# Designing a minibinder for the MazF toxin

An exposed β-strand poses a double chemical problem. Its backbone needs precisely aligned hydrogen-bond partners to replace water, while the oily and charged side chains around it need neighbours that suit them. The target here, the transcriptional modulator and toxin MazF from the Terrabacteria group, presents such a strand to a 74-residue minibinder.

Target sequence: MVQSGDIVLIRFPQTNLKEGKLRPALVVANSPHGNEDVLLALISSRIYQTVKGFDIIIKTSDDDYIISGLKVDSVIRLGRLVTIESSIINARLGSISQERLKQVRKNLINWLKIE

Starting binder: MKERIRYTFYYTLTNDNGRKIDLEVIVETEDDNLETLKKKAERKIEKLFRMLGKPIKKISFYARVKRETEEVKR

A model of the two together, with the target as the first chain:
């Protein structure tokens, strides 16, 4: 059972006849009842994709890096969201701190509201 | 042998300021009724964003659909 704050691997199918690739993603929120939908934010190692003031970087020097299961500096791409049933999630890598999860949610809410 | 259908619905959520988030909704189903699945995807979006704090009132949706077939084994 995945929880908000978990970092998971999800499989995206490739259109070029290869098996899908596993991508890390952060569980930002989950539905309380029934079908166990989760809201994910994709994670990328391509730091140049960061939207300053919006995306959140997990650095290898950060306090919660070790529990995250990530291997390199990574960016949580808050402009790249995925909704999926949790039963389709392939694996759990780790988690982020509650402080970072609060910041993720705050940045999303502020981005979608006025200013 | 049973096949599962995977629909990926692609949305852009845009607020009044023109700020955007790209959202993919992935639904696996044995039912190939696209209009039912589209409504289901929209409900998932509303439910999950309500859970983040507040409903999103001024978000425009643009949907593109990708359909994939997957053979199911036990």
């Amino acid at each position: 059972m995945v929880q908000s704050g978990d970092i998971v691997l999800i499989r995206f199918p490739q259109t070029n006849l290869k098996e899908g690739k596993l991508r890390p993603a952060l569980v930002v929120a989950n539905s309380p009842h029934g079908n166990e939908d989760v809201l994910l934010a994709l994670i990328s190692s391509r730091i140049y994709q960061t939207v300053k003031g919006f995306d959140i970087i997990i650095k290898t020097s950060d306090d919660d890096y070790i529990i995250s299961g990530l291997k390199v500096d990574s960016v949580i791409r808050l402009g790249r969201l995925v909704t999926i049933e949790s039963s389709i999630i392939n694996a759990r890598l780790g988690s982020i701190s509650q402080e970072r999860l609060k910041q993720v949610r705050k940045n999303l809410i502020n981005w979608l509201k006025i200013e | 042998m049973k096949e599962r259908i995977r629909y990926t619905f692609y949305y852009t959520l845009t607020n009044d300021n023109g700020r955007k988030i790209d959202l993919e909704v992935i639904v696996e189903t044995e039912d190939d009724n696209l209009e039912t699945l589209k409504k289901k995807a929209e409900r998932k979006i509303e439910k999950l964003f309500r859970m983040l704090g507040k409903p999103i009132k001024k978000i425009s949706f643009y949907a593109r659909v990708k359909r994939e077939t997957e053979e199911v084994k036990r």

All structures and binding changes come from a model's assessment of each mutant's interface, with nothing measured experimentally. Every substitution is in the binder, and each mutant is built on the running best, initially the starting binder.

## The pairing strand and its surroundings

Binder Arg6 grazes target Arg11, Pro13 and Ile88, while binder Ile56, in a loop, rests on target Leu112. What do Arg6His and Ile56Thr do?

Result: The pair is predicted to be harmless, and the running best stays. His6 has no stable target contact and Thr56 only brushes target Ile114, suggesting that the old contacts contribute little here.

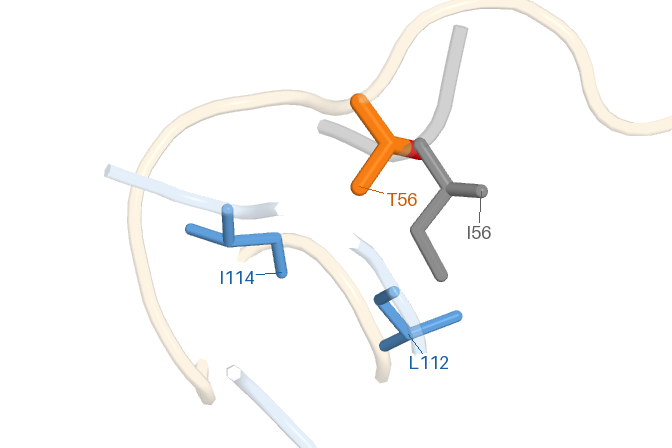
Ile56Thr near target Leu112 and Ile114, with the old side chain gray, the new one orange and target residues blue. Throughout, dashed lines are the polar contacts of just the one model drawn; the discussion ignores those that don't recur across predictions.

On binder strand 2, Arg19 leans on target Trp111, and Asp22 makes backbone hydrogen bonds with target Gly79 and Leu81. How do Arg19Lys and Asp22Glu fare?

Result: Expected affinity hardly moves, and neither is kept. Lys19 still meets target Trp111, adding a backbone hydrogen bond. Glu22 preserves the strand pairing and reaches target Arg80. Similar chemistry probably does a similar job.

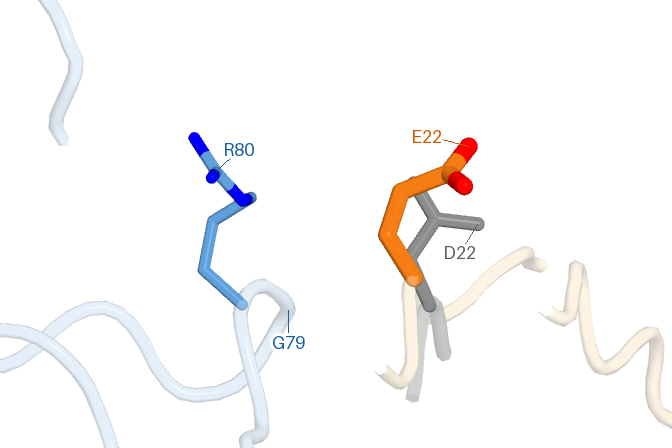
Asp22Glu beside target Gly79 and Arg80.

Binder Leu23 touches target Leu81 and Val82. Its neighbour Glu24 forms a salt bridge with target Arg80, touches Val82 and pairs with the backbone of Leu81 and Thr83. What follows from Leu23Trp and Glu24Ala?

Result: This mutant is predicted to boost binding and becomes the running best. Trp23 keeps leucine's contacts, reaches target Leu39 and hydrogen-bonds to target Thr83. Ala24 gives up the salt bridge but retains the pairing and meets target Phe12. The indole's broad face and polar NH plausibly suit this mixed surface, though either substitution could be responsible.

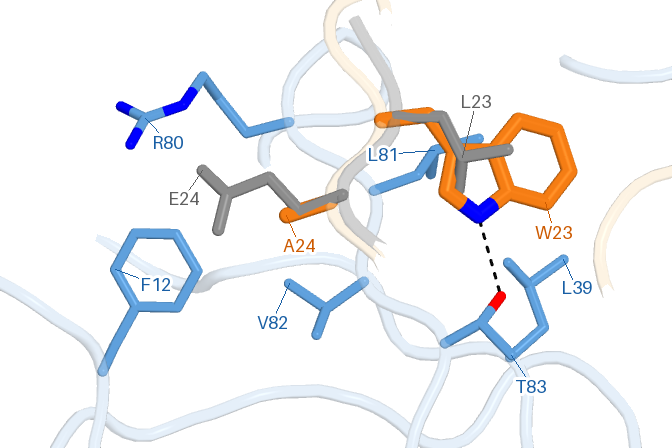
Leu23Trp and Glu24Ala among target Phe12, Leu39 and Arg80 through Thr83.

Binder Ile21 nestles among target Phe54, Gly79, Leu81 and Trp111. On the binder's helix, Lys44 touches target Thr83 and forms salt bridges with target Asp37 and Glu85. What happens with Ile21Asp and Lys44Phe?

Result: They are expected to reduce affinity sharply and are discarded. No reliable bound arrangement emerges, so new contacts are unknown. Placing a charge in an oily patch and removing salt bridges could both be costly.

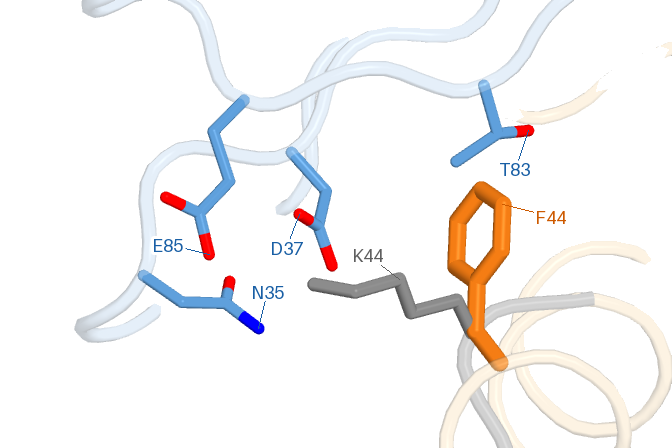
Lys44Phe laid onto the earlier design's pose, near target Asp37, Thr83 and Glu85.

Binder Arg19 now only skims target Trp111, while binder Ile21 occupies its hydrophobic patch. What is the effect of Arg19Met and Ile21Leu?

Result: Predicted binding is about the same, so the running best stands. Met19 lies against target Trp111, and Leu21 keeps isoleucine's partners except target Phe54. The patch appears to accept another aliphatic shape.

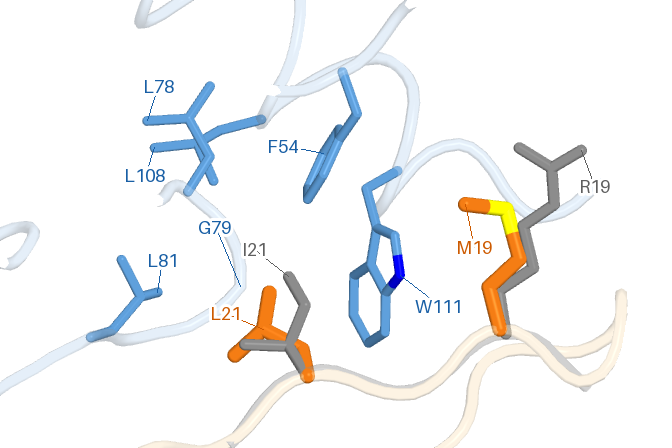
Arg19Met and Ile21Leu with target Phe54, Gly79, Leu81 and Trp111.

## The helix and flanking loops

Binder Lys44 bridges target Asp37 and Glu85, and binder Phe49 contacts target Leu112. How does the helix respond to Lys44Arg and Phe49Leu?

Result: The mutant is predicted to be harmless but is not adopted. Arg44 maintains both salt bridges and Leu49 still reaches target Leu112, so preserved charge and hydrophobicity may be enough.

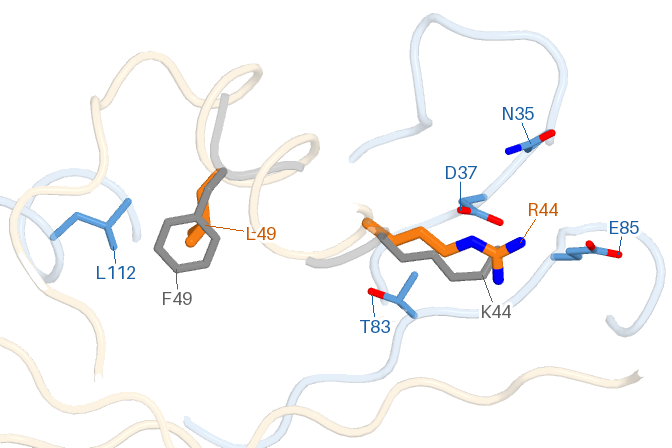
Lys44Arg and Phe49Leu with target Asp37, Glu85 and Leu112.

Binder Lys66 and Glu68 both touch target Pro13, and Lys66 hydrogen-bonds to the backbone of target Gln14. What comes of Lys66Arg and Glu68Ala?

Result: Little change in affinity is expected, and both are left behind. Neither new residue holds a target contact, but binder Tyr10 picks up target Pro13 and Leu17, perhaps compensating.

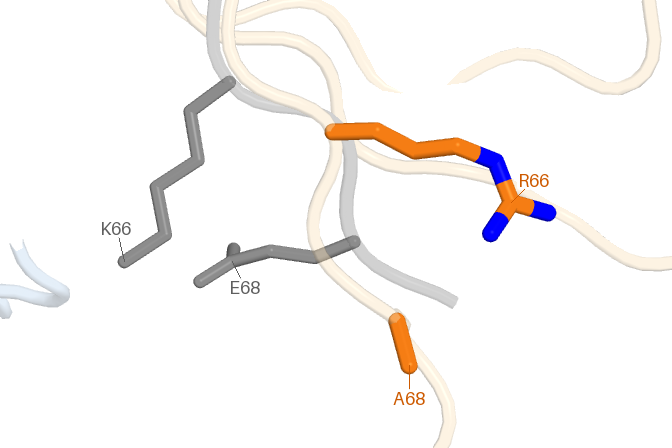
Lys66Arg and Glu68Ala, with the old binder laid onto the new pose and no target residue near enough to draw.

In the binder's loops, Asp16 lightly brushes target Ile114, and Thr69 has no lasting target partner. What do Asp16Met and Thr69Val bring?

Result: Together they are expected to enhance affinity, giving a new running best. Met16 settles against target Ile114, while Val69 remains unengaged. Elsewhere, binder Tyr10, Val25 and Ile56 gain contacts, and binder Lys44 loses its bridge to target Glu85. Methionine likely suits an oily neighbour better than aspartate does, although its effect is not isolated.

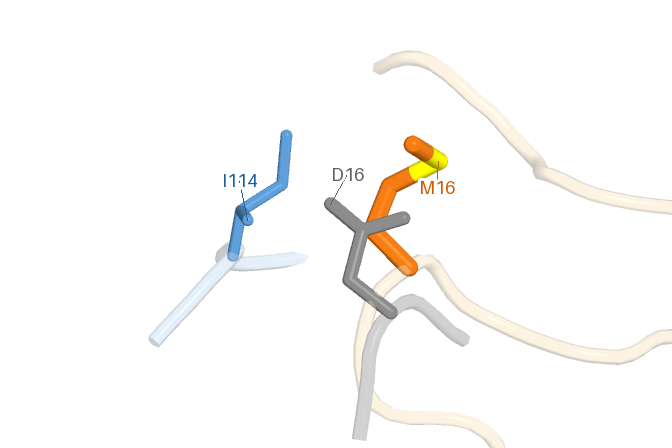
Asp16Met beside target Ile114.

## The sheet and nearby charges

Binder Leu13 grazes target Trp111. Binder Ile26 lies against target Val82 and Ile84 and pairs with the backbone of target Thr83. How do Leu13Lys and Ile26Pro fare?

Result: The pair is predicted to diminish binding greatly and is dropped. The binder cannot be placed with confidence. Proline lacks a backbone NH and may break the strand pairing, though the new charge at position 13 could also matter.

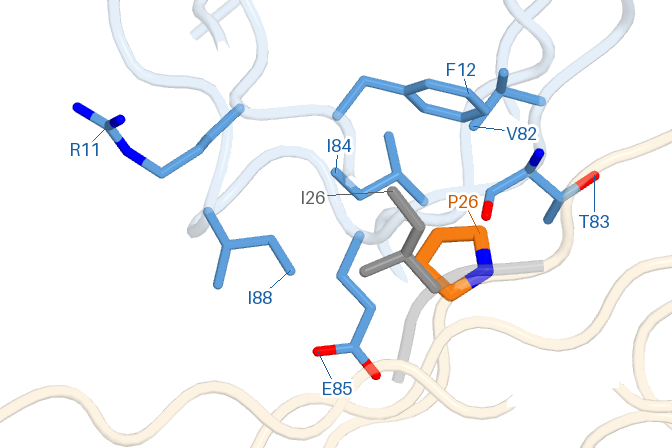
Ile26Pro laid onto the earlier design's pose, near target Phe12, Val82, Thr83 and Ile84.

With binder Ile26 on target Val82 and Ile84, and binder Lys44 bridging target Asp37, what do Ile26Lys and Lys44Arg do?

Result: This combination is predicted to be very harmful and is rejected. Lys26 keeps the pairing and target Ile84, loses target Val82, and bonds with target Glu19 and the backbone of target Arg11. Arg44 bridges target Asp37 and Glu85. Added polar contacts may fail to repay lost hydrophobic packing, but Arg44 could share the blame.

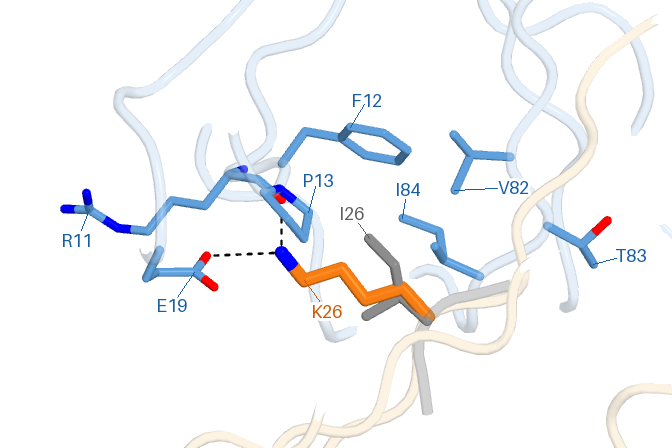
Ile26Lys among target Arg11, Glu19, Val82, Thr83 and Ile84.

Binder Arg19 currently rests on target Trp111, and binder Lys44 on target Asp37. What if Arg19Ala accompanies Lys44Arg?

Result: These substitutions are expected to reduce affinity, so the running best holds. Ala19 scarcely reaches target Trp111, while Arg44 again bridges both target acids. Reduced cover of the tryptophan is one possible cause, but binder Val25 and Val65 also lose contacts.

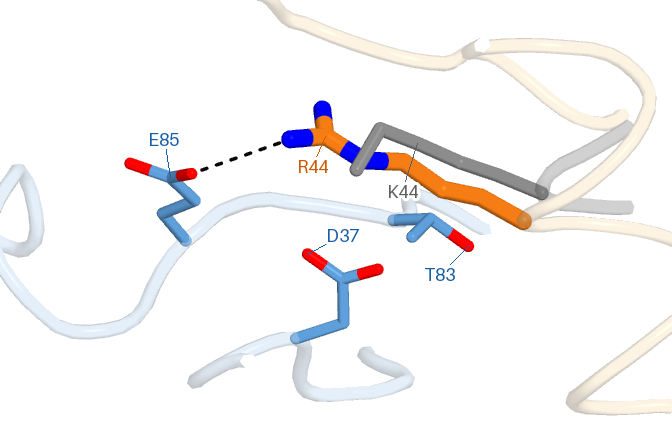
Lys44Arg near target Asp37, Thr83 and Glu85.

On binder strand 1, Tyr10 touches target Phe12. On strand 3, Arg67 contacts target Glu19 and hydrogen-bonds to the backbone of target Lys18. What follows from Tyr10Phe and Arg67Leu?

Result: Predicted to be helpful, both enter the running best. Phe10 spans target Phe12 and Pro13, Leu67 lies against target Arg11 and Pro13, and binder Glu68 pairs with the backbone of target Lys18. Jointly, the nonpolar side chains may shelter the proline ring better.

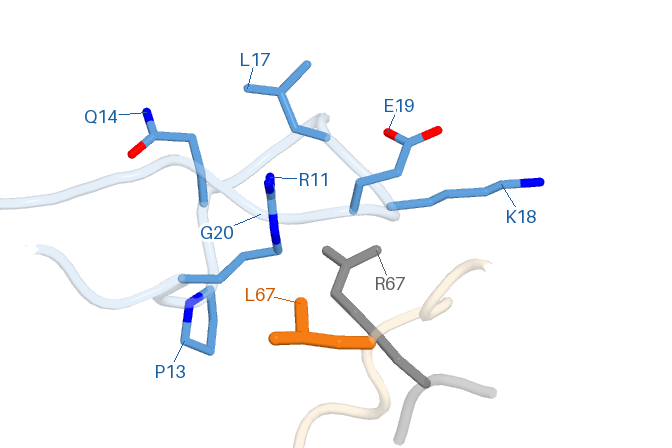
Arg67Leu with target Arg11, Pro13, Lys18 and Glu19.

## The helix face and strand edge

Binder Leu48, on the helix, just reaches target Leu39, while binder Glu71 has no consistent target contact. How do Leu48Phe and Glu71Leu compare?

Result: Modelled binding is essentially level, and neither is retained. Phe48 spreads across target Asn30, Ser31, Asp37, Val38, Leu39 and Thr83, while Leu71 stays free. Binder Arg19 slips off target Trp111 and binder Ile26 off target Phe12, possibly offsetting any gain.

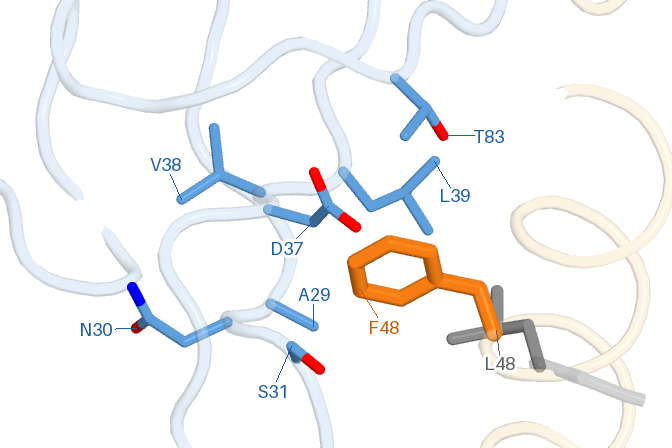
Leu48Phe among target Asn30, Ser31, Asp37, Val38, Leu39 and Thr83.

Binder Ile21 contacts target Phe54, Gly79, Leu81 and Trp111, and binder Lys54, in a loop, touches target Leu112. What happens with Ile21Val and Lys54Ile?

Result: No appreciable shift in affinity is expected, leaving the running best in place. Val21 touches target Gly79 and Leu112, and Ile54 meets target Leu112 and Lys113. Hydrophobic contact seems merely to be redistributed.

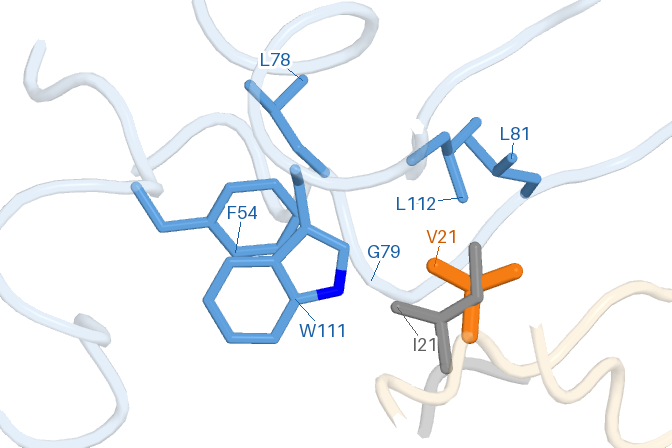
Ile21Val with target Phe54, Gly79, Leu81, Trp111 and Leu112.

Neither Lys47 nor Met51 on the binder's helix now engages the target steadily. What do Lys47Ala and Met51Leu do?

Result: They are predicted to be harmless and are not carried forward. Ala47 grazes target His33 and Leu51 rests on target Pro32, contacts that may be too peripheral to count.

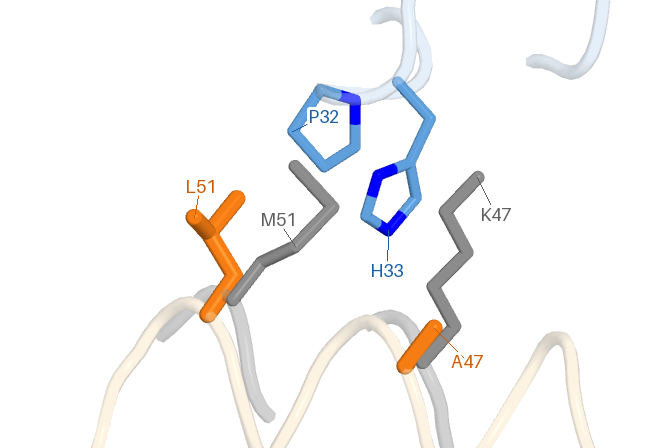
Lys47Ala and Met51Leu beside target Pro32 and His33.

Binder Arg6 now lies against target Ile88, and binder Asp22 pairs with the backbone of target Gly79 and Leu81. What is the effect of Arg6Phe and Asp22His?

Result: The mutant is predicted to diminish binding severely and is set aside. It yields no trustworthy complex, and the earlier contacts do not explain why. Losing a negative charge near target Arg80 is one possibility, consistent with the tolerance of glutamate.

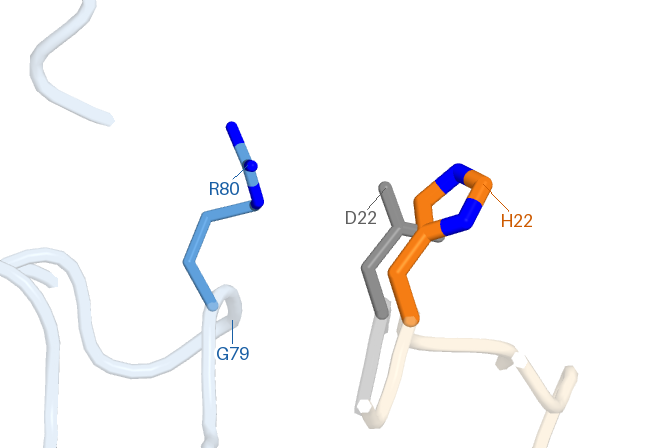
Asp22His beside target Gly79 and Arg80.

## The whole interface

The overall best design carries Tyr10Phe, Asp16Met, Leu23Trp, Glu24Ala, Arg67Leu and Thr69Val. It has a confidently modelled interface and is predicted to bind far better than the starting binder.

Its sequence: MKERIRYTFFYTLTNMNGRKIDWAVIVETEDDNLETLKKKAERKIEKLFRMLGKPIKKISFYARVKLEVEEVKR

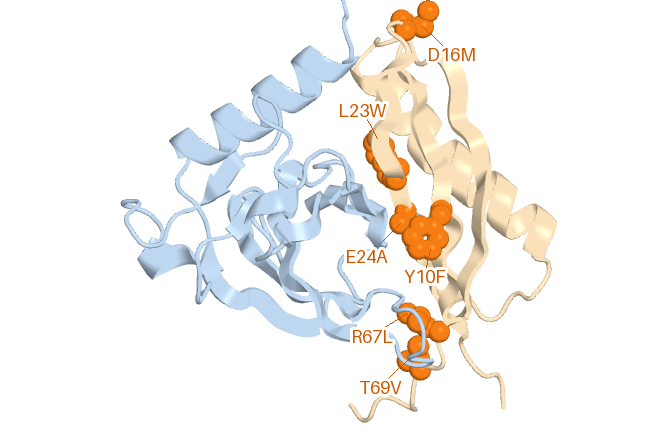
The whole final complex, with the target pale blue, the binder pale orange and side chains that differ from the start as orange spheres.

The predictions favor a binder strand whose positions 22, 24 and 26 pair with the backbone of target Gly79, Leu81 and Thr83. Along it, they favor an aliphatic residue at 21, an acid at 22, tryptophan at 23 together with alanine at 24, and isoleucine at 26.

Around that strand, the preferred designs place nonpolar residues at binder positions 10 and 67 against target Pro13, and methionine at 16. They keep a long side chain at 19 near target Trp111 and a positive charge at 44 facing target Asp37, where arginine shows no advantage over lysine. Extra helix contacts bring no evident predicted gain.

Because the substitutions come in pairs, individual preferences remain inferences. With that caution, the predictions favor avoiding charge at 21 or 26, proline in the pairing strand, a very short side chain at 19, and phenylalanine at 6 combined with histidine at 22.